Editing a minibinder against a CdiI immunity protein

The target was a CdiI immunity protein domain-containing protein from Hyphomicrobiales.

Target sequence: MSEADDLFELDQLIRAYLHQDMELEAASVPEAIGRYARLNDERTKASLAAAMDLFLHRFHNDLHAEFARRYRYDFMPDELGLDVPGFFQMVRAILADPAAYRRYETGGRAAHG

Starting binder sequence: SELLTTFLLLLEKFIAVKKKTTNTEEVIEELKEFFRELIEEYEDEHDDDEEGYRVIRKFYRFYDFLLRRVEKNE

Computed backbone of the complex, before any changes:
Amino acid sequence: MSEADDLFELDQLIRAYLHQDMELEAASVPEAIGRYARLNDERTKASLAAAMDLFLHRFHNDLHAEFARRYRYDFMPDELGLDVPGFFQMVRAILADPAAYRRYETGGRAAHG
Amino acid sequence: SELLTTFLLLLEKFIAVKKKTTNTEEVIEELKEFFRELIEEYEDEHDDDEEGYRVIRKFYRFYDFLLRRVEKNE
Repeated sequence: MSEADDLFELDQLIRAYLHQDMELEAASVPEAIGRYARLNDERTKASLAAAMDLFLHRFHNDLHAEFARRYRYDFMPDELGLDVPGFFQMVRAILADPAAYRRYETGGRAAHG
Repeated sequence: SELLTTFLLLLEKFIAVKKKTTNTEEVIEELKEFFRELIEEYEDEHDDDEEGYRVIRKFYRFYDFLLRRVEKNE
């Protein structure tokens, strides 16, 4: 078993819900996380929370670089103006209250241009 | 073809496990273990290859689709 198995649910969130083609299924990253929260059971969401904690602990000296090594072709927190811990905090908040994902969308200005 | 072969292996495993049990937790656990082993082999073969990452993404999306089918059968 590789250490990647310990981070499996984080891989699932990023690769299945937040990839470059996500606009086919969600208008924003917070909305995509809300979709994840509604579609997955509490055991899965607890495993995701544990994976985020493990990531922070295991790679605490190099969070951005390690996130980029794994996910740069899918999604980077920089797109939201967040660092890795800030992004994980947003994920936790939306997991706790999926209907409130709009609070985390930038500006709410329906990007008219 | 290798992408198609992988999808068929996942589908075949899903069908086989569903024939063995109606226990949702058991189905999820067996499918997850199978997928982890399959994807690990593929990930080990890819060294920062953007096309490989796109294939991995498709595998994770199909796995997610199968999970939703398990939960609907509750």

All structures and binding effects described here were computed, and none was measured.

The first step was K32N, in the binder's second helix. The lysine had rested against target F8 and formed a salt bridge with target E9. The variant ranked lower, and the starting design remained the current lead. No reliable pose emerged, but asparagine may have been too short to cover the aromatic ring as the lysine's long hydrocarbon stem had.

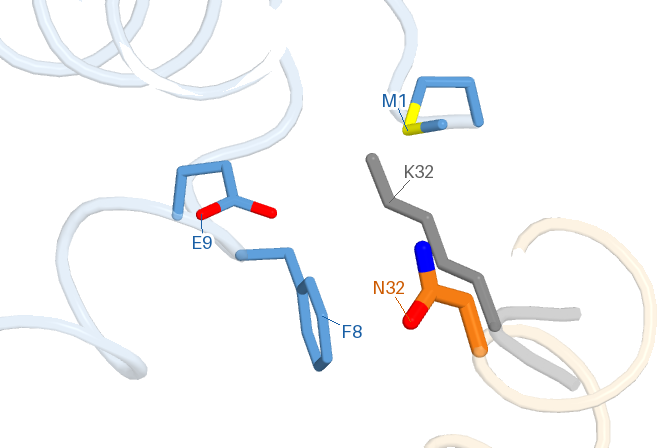
Binder edit K32N beside target M1, F8 and E9, with the old side chain in gray, the new one in orange and target residues in blue. Only one of the repeated predictions is pictured each time, with dashes for its possible hydrogen bonds; a bond that most other predictions lack is treated as absent in the text.

The second step combined E43M/R57F/Y63H. Binder E43, in helix 2, had paired with target R15 while lying near the like charge of D11. In helix 3, R57 had touched target H19, hydrogen-bonded to the Y73 backbone and bridged to D74, and binder Y63 had lain against target F8 and Q12. The modelled interface deteriorated sharply, and the edits were dropped. The variant could not be placed with confidence. Removing the charged partners of target R15 and D74 was a plausible cost, although no single edit could be blamed.

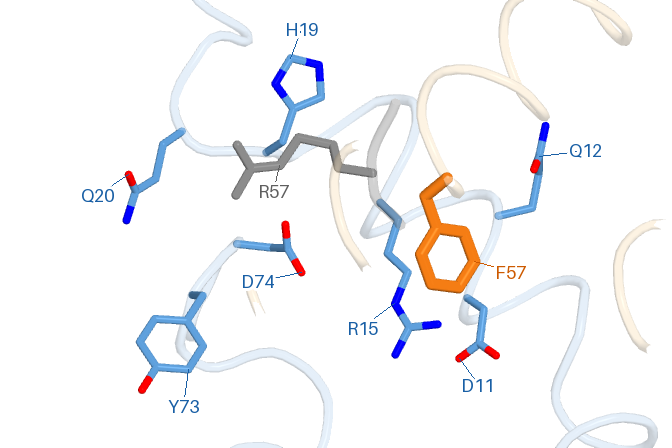
R57F, with the variant laid onto the earlier pose, near target R15, H19, Y73 and D74.

Next came K32Y/E50I/R61L. Besides the lysine over target F8 and E9, this replaced two residues of helix 3: E50, which had leaned on target Y73, and R61, which had touched target A16, hydrogen-bonded to H19 and paired with E25. The design ranked far lower and was set aside. Its position on the target was uncertain. Exchanging three flexible, charged side chains for largely nonpolar ones may have suited this polar surface poorly.

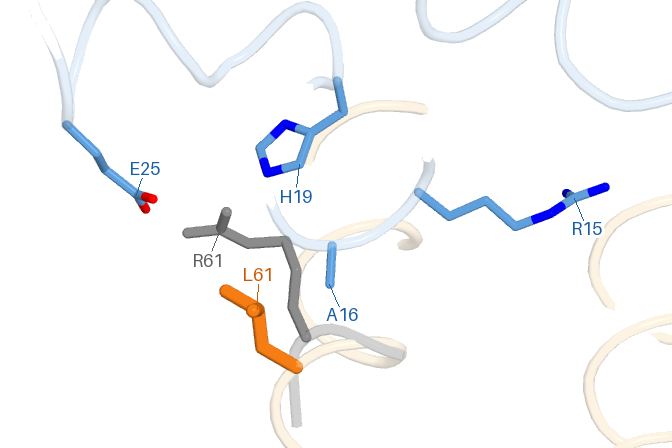
R61L among target R15, A16, H19 and E25.

The fourth step, F35Y/Y53L, altered two aromatic residues. F35 in helix 2 had met target F8, while Y53 in helix 3 had met target Y73 and hydrogen-bonded to the backbone of R69. The modelled interaction became much weaker, so the current lead stood. With no dependable pose, the cause stayed open: the added hydroxyl at position 35 might have been hard to accommodate, or the branched leucine might have fitted badly against target Y73.

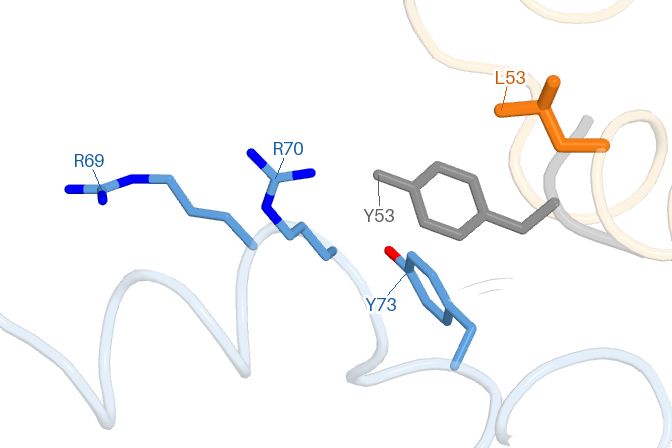
Y53L, superimposed on the earlier pose, beside target R69, R70 and Y73.

In the fifth step, E50P/R57K changed the glutamate beside target Y73 and the arginine that reached target H19, Y73 and D74. This variant ranked far below the current lead and was discarded. Its contacts could not be established. Proline can distort a helix, and lysine keeps arginine's charge without its broad hydrogen-bonding group, so either edit could have been responsible.

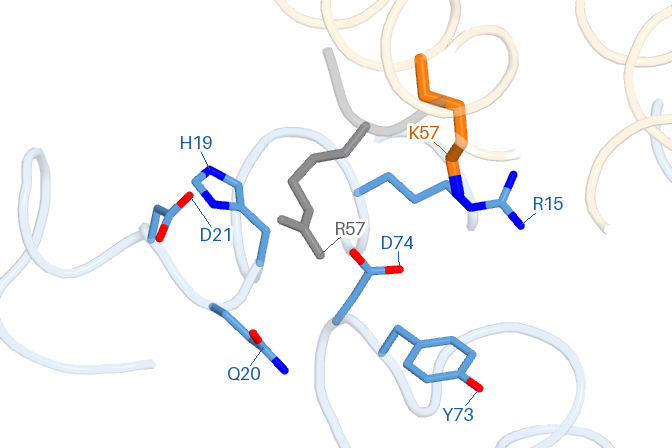
R57K, overlaid on the earlier pose, with target H19, D21, Y73 and D74 among its neighbours.

The sixth step was E50K/Y53A/Y60H, all in helix 3. E50 and Y53 had both touched target Y73, the tyrosine also bonding to the R69 backbone, and binder Y60 had sat among target F8, D11, Q12 and R15. The modelled interface deteriorated greatly, leaving the starting design in place. No trustworthy arrangement was found. Shrinking two aromatic residues while reversing a charge may have removed too much support at once, which said little about any one edit.

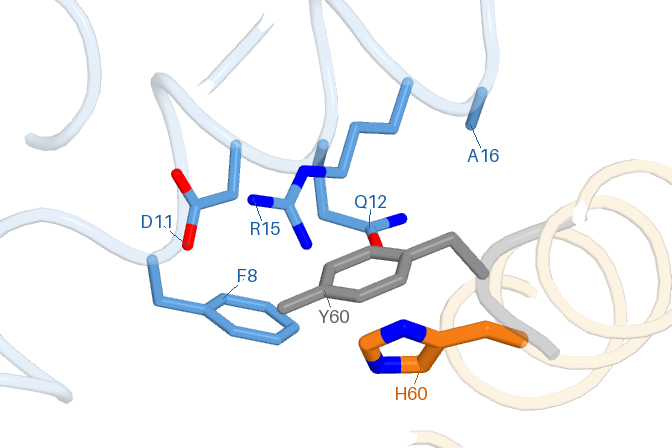
Y60H surrounded by target F8, D11, Q12, R15 and A16.

The seventh step made the single edit R36I in helix 2. The arginine had lain across target D5 and F8 and hydrogen-bonded to the D5 backbone. The variant ranked higher and became the current lead. Isoleucine still touched both residues, without the hydrogen bond. Elsewhere, binder K32 lost its salt bridge to target E9, and binder E43 lost both its pairing with target R15 and its proximity to D11. A compact hydrophobic side chain probably suited the F8 patch well enough to outweigh the lost polar contacts.

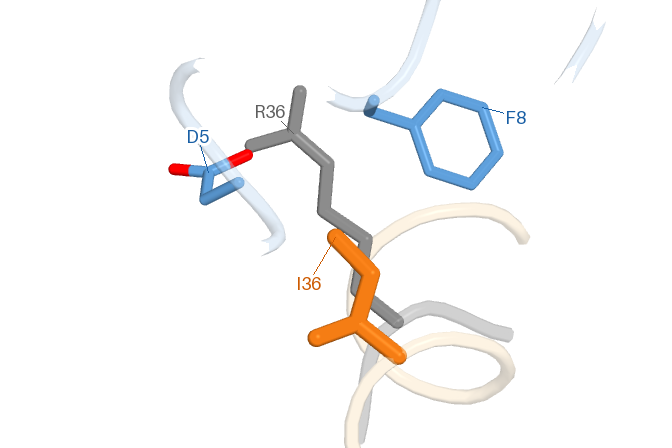
R36I next to target D5 and F8.

The eighth step tried R61K, at an arginine that in the current lead touched only target H19. The modelled interaction was essentially unchanged, and the edit was not kept. Lysine contacted target A16 and H19, hydrogen-bonded to the A16 backbone and paired with target E25. These additions brought no evident gain, perhaps because such polar contacts compete with water.

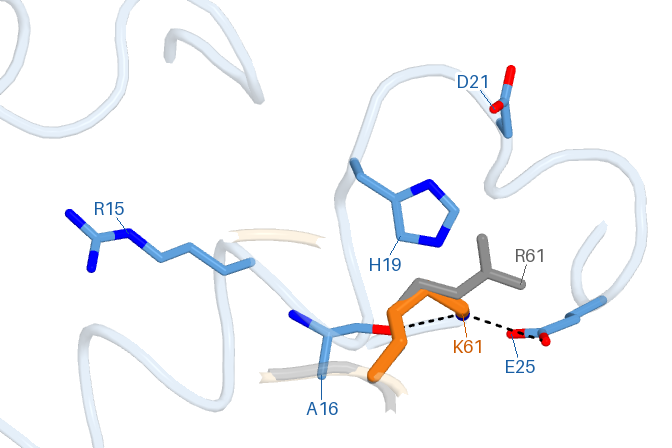
R61K near target A16, H19, D21 and E25.

The ninth step was E29D/Y53A/R61K. E29 in helix 2 had made no lasting contact, Y53 had engaged target Y73 and the R69 backbone, and R61 had touched target H19. The modelled interface improved, and all three edits were carried forward. D29 formed a salt bridge with target R43, A53 still touched target Y73, and K61 bonded to the target's A16 backbone and paired with its E25. Binder R57 also settled against target D74. Since R61K alone had been neutral, the new bridge to R43 was an attractive explanation, though it was not isolated. A large ring at position 53 was evidently dispensable in this combination.

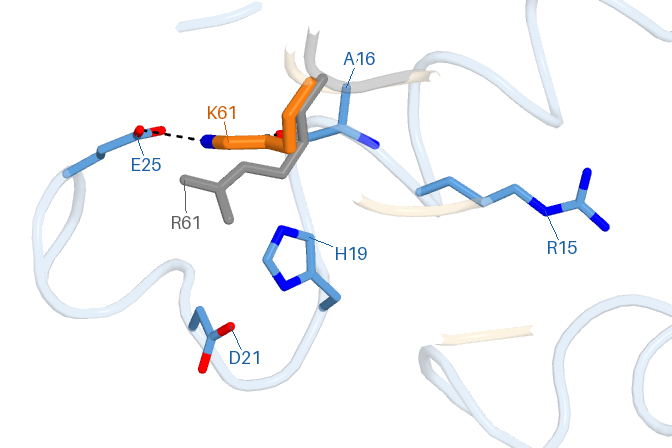
R61K with target R15, A16, H19, D21 and E25.

In the tenth step, E25N/I56V shortened the binder's own E25, which had rested on target R43 from helix 2, and I56, which had rested on target R15 from helix 3. The modelled interaction grew stronger, making this the current lead. Both new residues kept the same partners, while binder K61 lost its salt bridge to target E25. The contacts did not explain the gain.

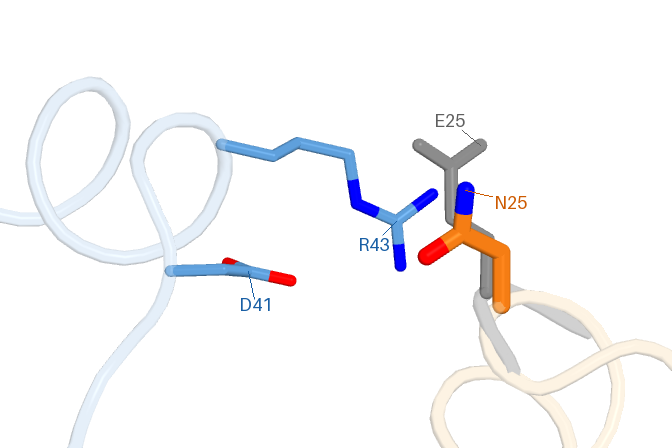
Binder edit E25N beside target D41 and R43.

The eleventh step tested Y60H alone. The tyrosine had touched target F8, D11, Q12 and R15, with hydrogen bonds to D11 and R15. The variant ranked about level with the current lead, which was retained. Histidine left F8 but stayed against D11 and R15, hydrogen-bonding to Q12 and R15. Binder E40 lost its bond to target S2, and binder D64 its bond to target Q12. The smaller polar ring seemed to trade one set of contacts for another of similar value.

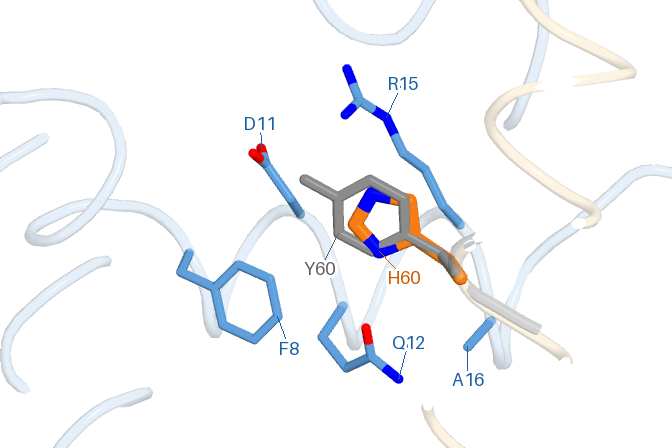
Y60H amid target F8, D11, Q12 and R15.

The twelfth step, K32R/E40A/Y60H, joined that same tyrosine replacement to two edits in helix 2, where K32 had touched target F8 and E40 had hydrogen-bonded to target S2. The modelled interface neither improved nor deteriorated, and nothing was adopted. R32 stayed on target F8 and gained a salt bridge and a backbone hydrogen bond with D5. A40 made no steady contact, and H60 touched target D11 and R15 and bonded to Q12. Hydrogen bonds from binder R57 to target H19 and from binder D64 to target Q12 disappeared. Gains and losses may have cancelled.

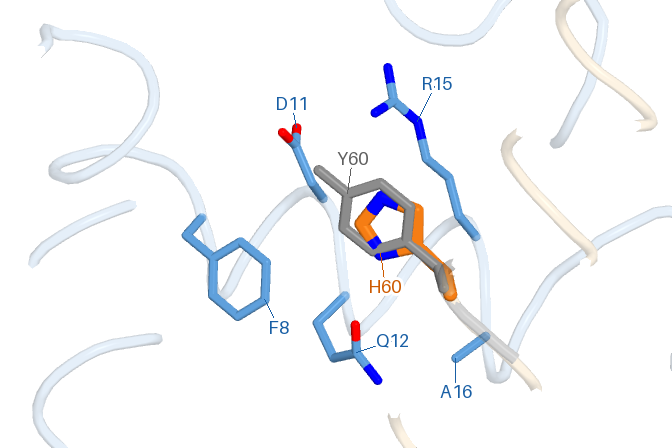
Y60H and nearby target F8, D11, Q12, R15 and A16.

The thirteenth step, K13V, replaced a helix 1 lysine that had no persistent contact with the target. The design ranked lower and was dropped. Valine made no steady contact either, although binder K61 regained target E25 and binder R57 lost its hydrogen bond to target H19. The effect was presumably indirect, possibly reflecting valine's poorer fit to a helix.

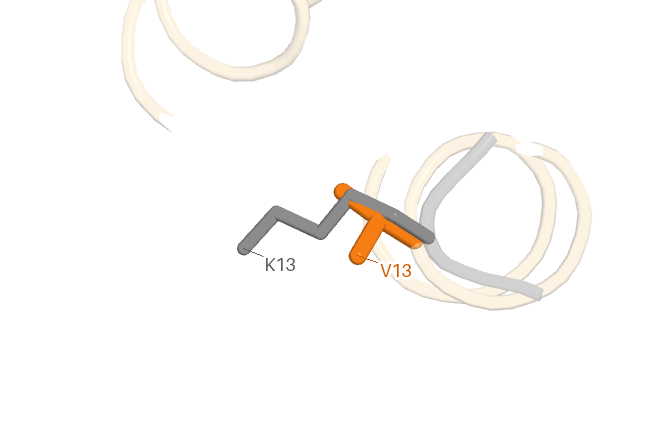
K13V on the binder, with no target residue close enough to be drawn.

The fourteenth step was D64A in helix 3. The aspartate had hydrogen-bonded to target Q12 and Y17 and lain against the latter. The modelled interaction weakened, so the aspartate stayed. Alanine only grazed target Q12, A16 and Y17. A methyl group cannot accept hydrogen bonds from an amide or a phenol, which probably accounted for the loss.

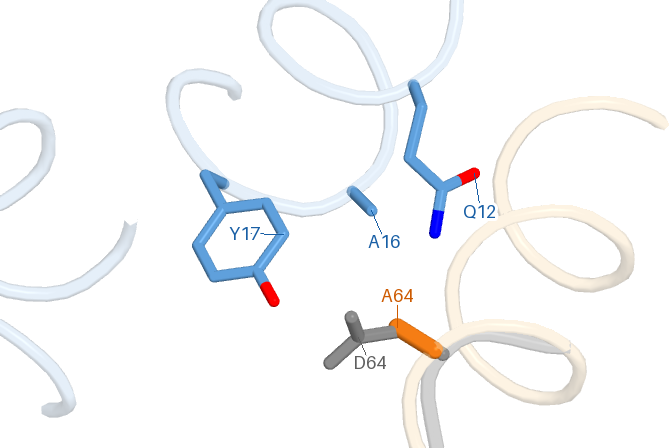
D64A facing target Q12, A16 and Y17.

The fifteenth step changed the neighbouring residue with F65K. This phenylalanine had formed no stable contact with the target. The ranking hardly moved, and the current lead was kept. Lysine likewise found no partner, suggesting that the position contributed little to recognition.

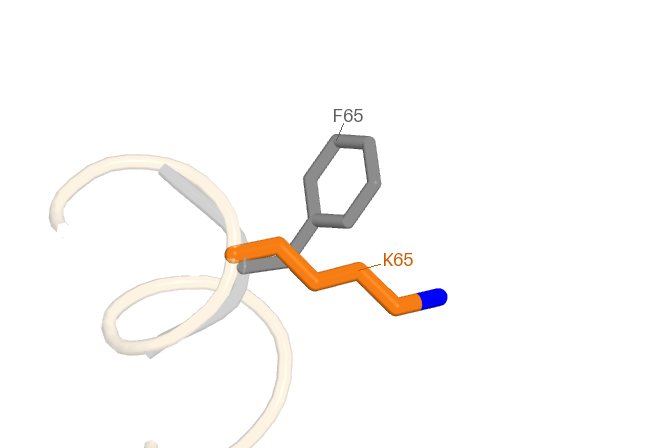
F65K on the binder, with no target residue near enough to appear.

The sixteenth step paired E40D/E50R. The first glutamate had hydrogen-bonded to target S2, and the second had leaned on target Y73. The modelled interaction held steady, and neither edit was taken forward. D40 only brushed target S2, while R50 maintained the contact with target Y73. Binder K61 recovered its bridge to target E25, and binder Y60 lost its bond to target D11. The tolerated charge reversal suggested that position 50 worked through its hydrocarbon stem more than its charge.

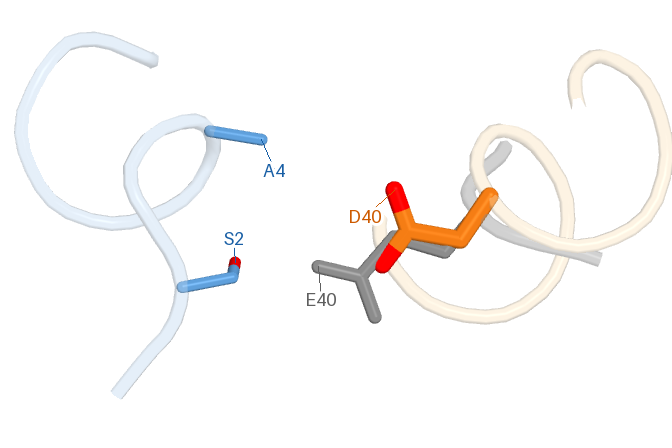
E40D close to target S2 and A4.

The seventeenth step was K32R/Y60H, replacing the lysine on target F8 and the tyrosine among target F8, D11, Q12 and R15. It ranked about the same as the current lead and did not displace it. R32 kept the contact with target F8, and H60 touched target D11 and R15 while bonding to Q12. Binder D64 lost its bond to target Q12, and binder K61 paired with target E25. Arginine apparently supplied the same long stem as lysine, and histidine again seemed to take over Q12 from the aspartate.

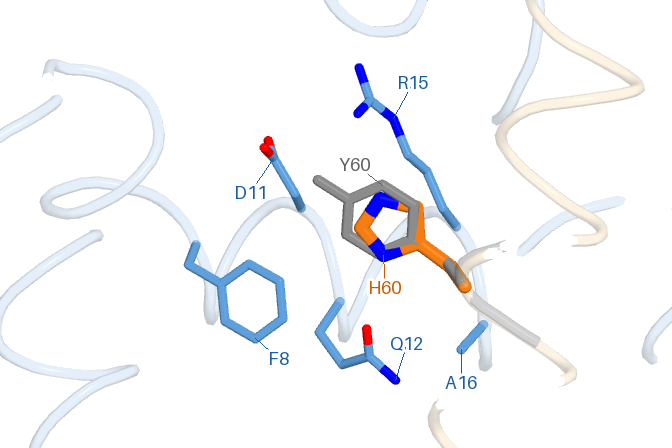
Y60H alongside target F8, D11, Q12 and R15.

The best design overall was the one from the tenth step, carrying E25N/E29D/R36I/Y53A/I56V/R61K. It ranked far higher than the starting design, and its interface was predicted with confidence.

Final binder sequence: SELLTTFLLLLEKFIAVKKKTTNTNEVIDELKEFFIELIEEYEDEHDDDEEGARVVRKFYKFYDFLLRRVEKNE

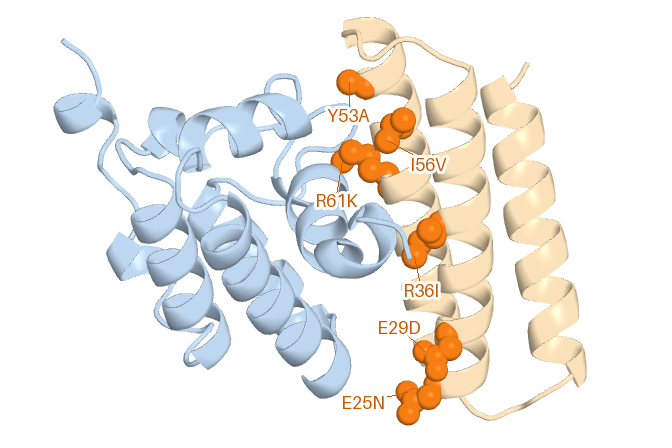
The whole final complex, with the target in pale blue, the binder in pale orange and side chains that differ from the start as orange spheres.

The predictions favored a binder that covered target F8 with hydrocarbon: a long lysine or arginine at position 32, isoleucine at 36, and the rings of F35 and Y63. Of the retained edits, only R36I proved beneficial on its own. At the polar centre, they favored a hydrogen-bonding ring at binder position 60, tyrosine or histidine, and aspartate at 64 facing target Q12 and Y17. Binder R57 spanned target H19, Y73 and D74 and appeared worth preserving, although it, like F35 and Y63, was only ever replaced in company with other edits.

Toward the edges, the best design set N25 and D29 against target R43, a small A53 against target Y73 and V56 against target R15, while binder positions 40, 50 and 65 tolerated some change and 61 accepted either lysine or arginine. The predictions disfavored asparagine at 32, alanine at 64, valine at 13, and most combinations that altered the chemistry of several contact residues in the starting design at once.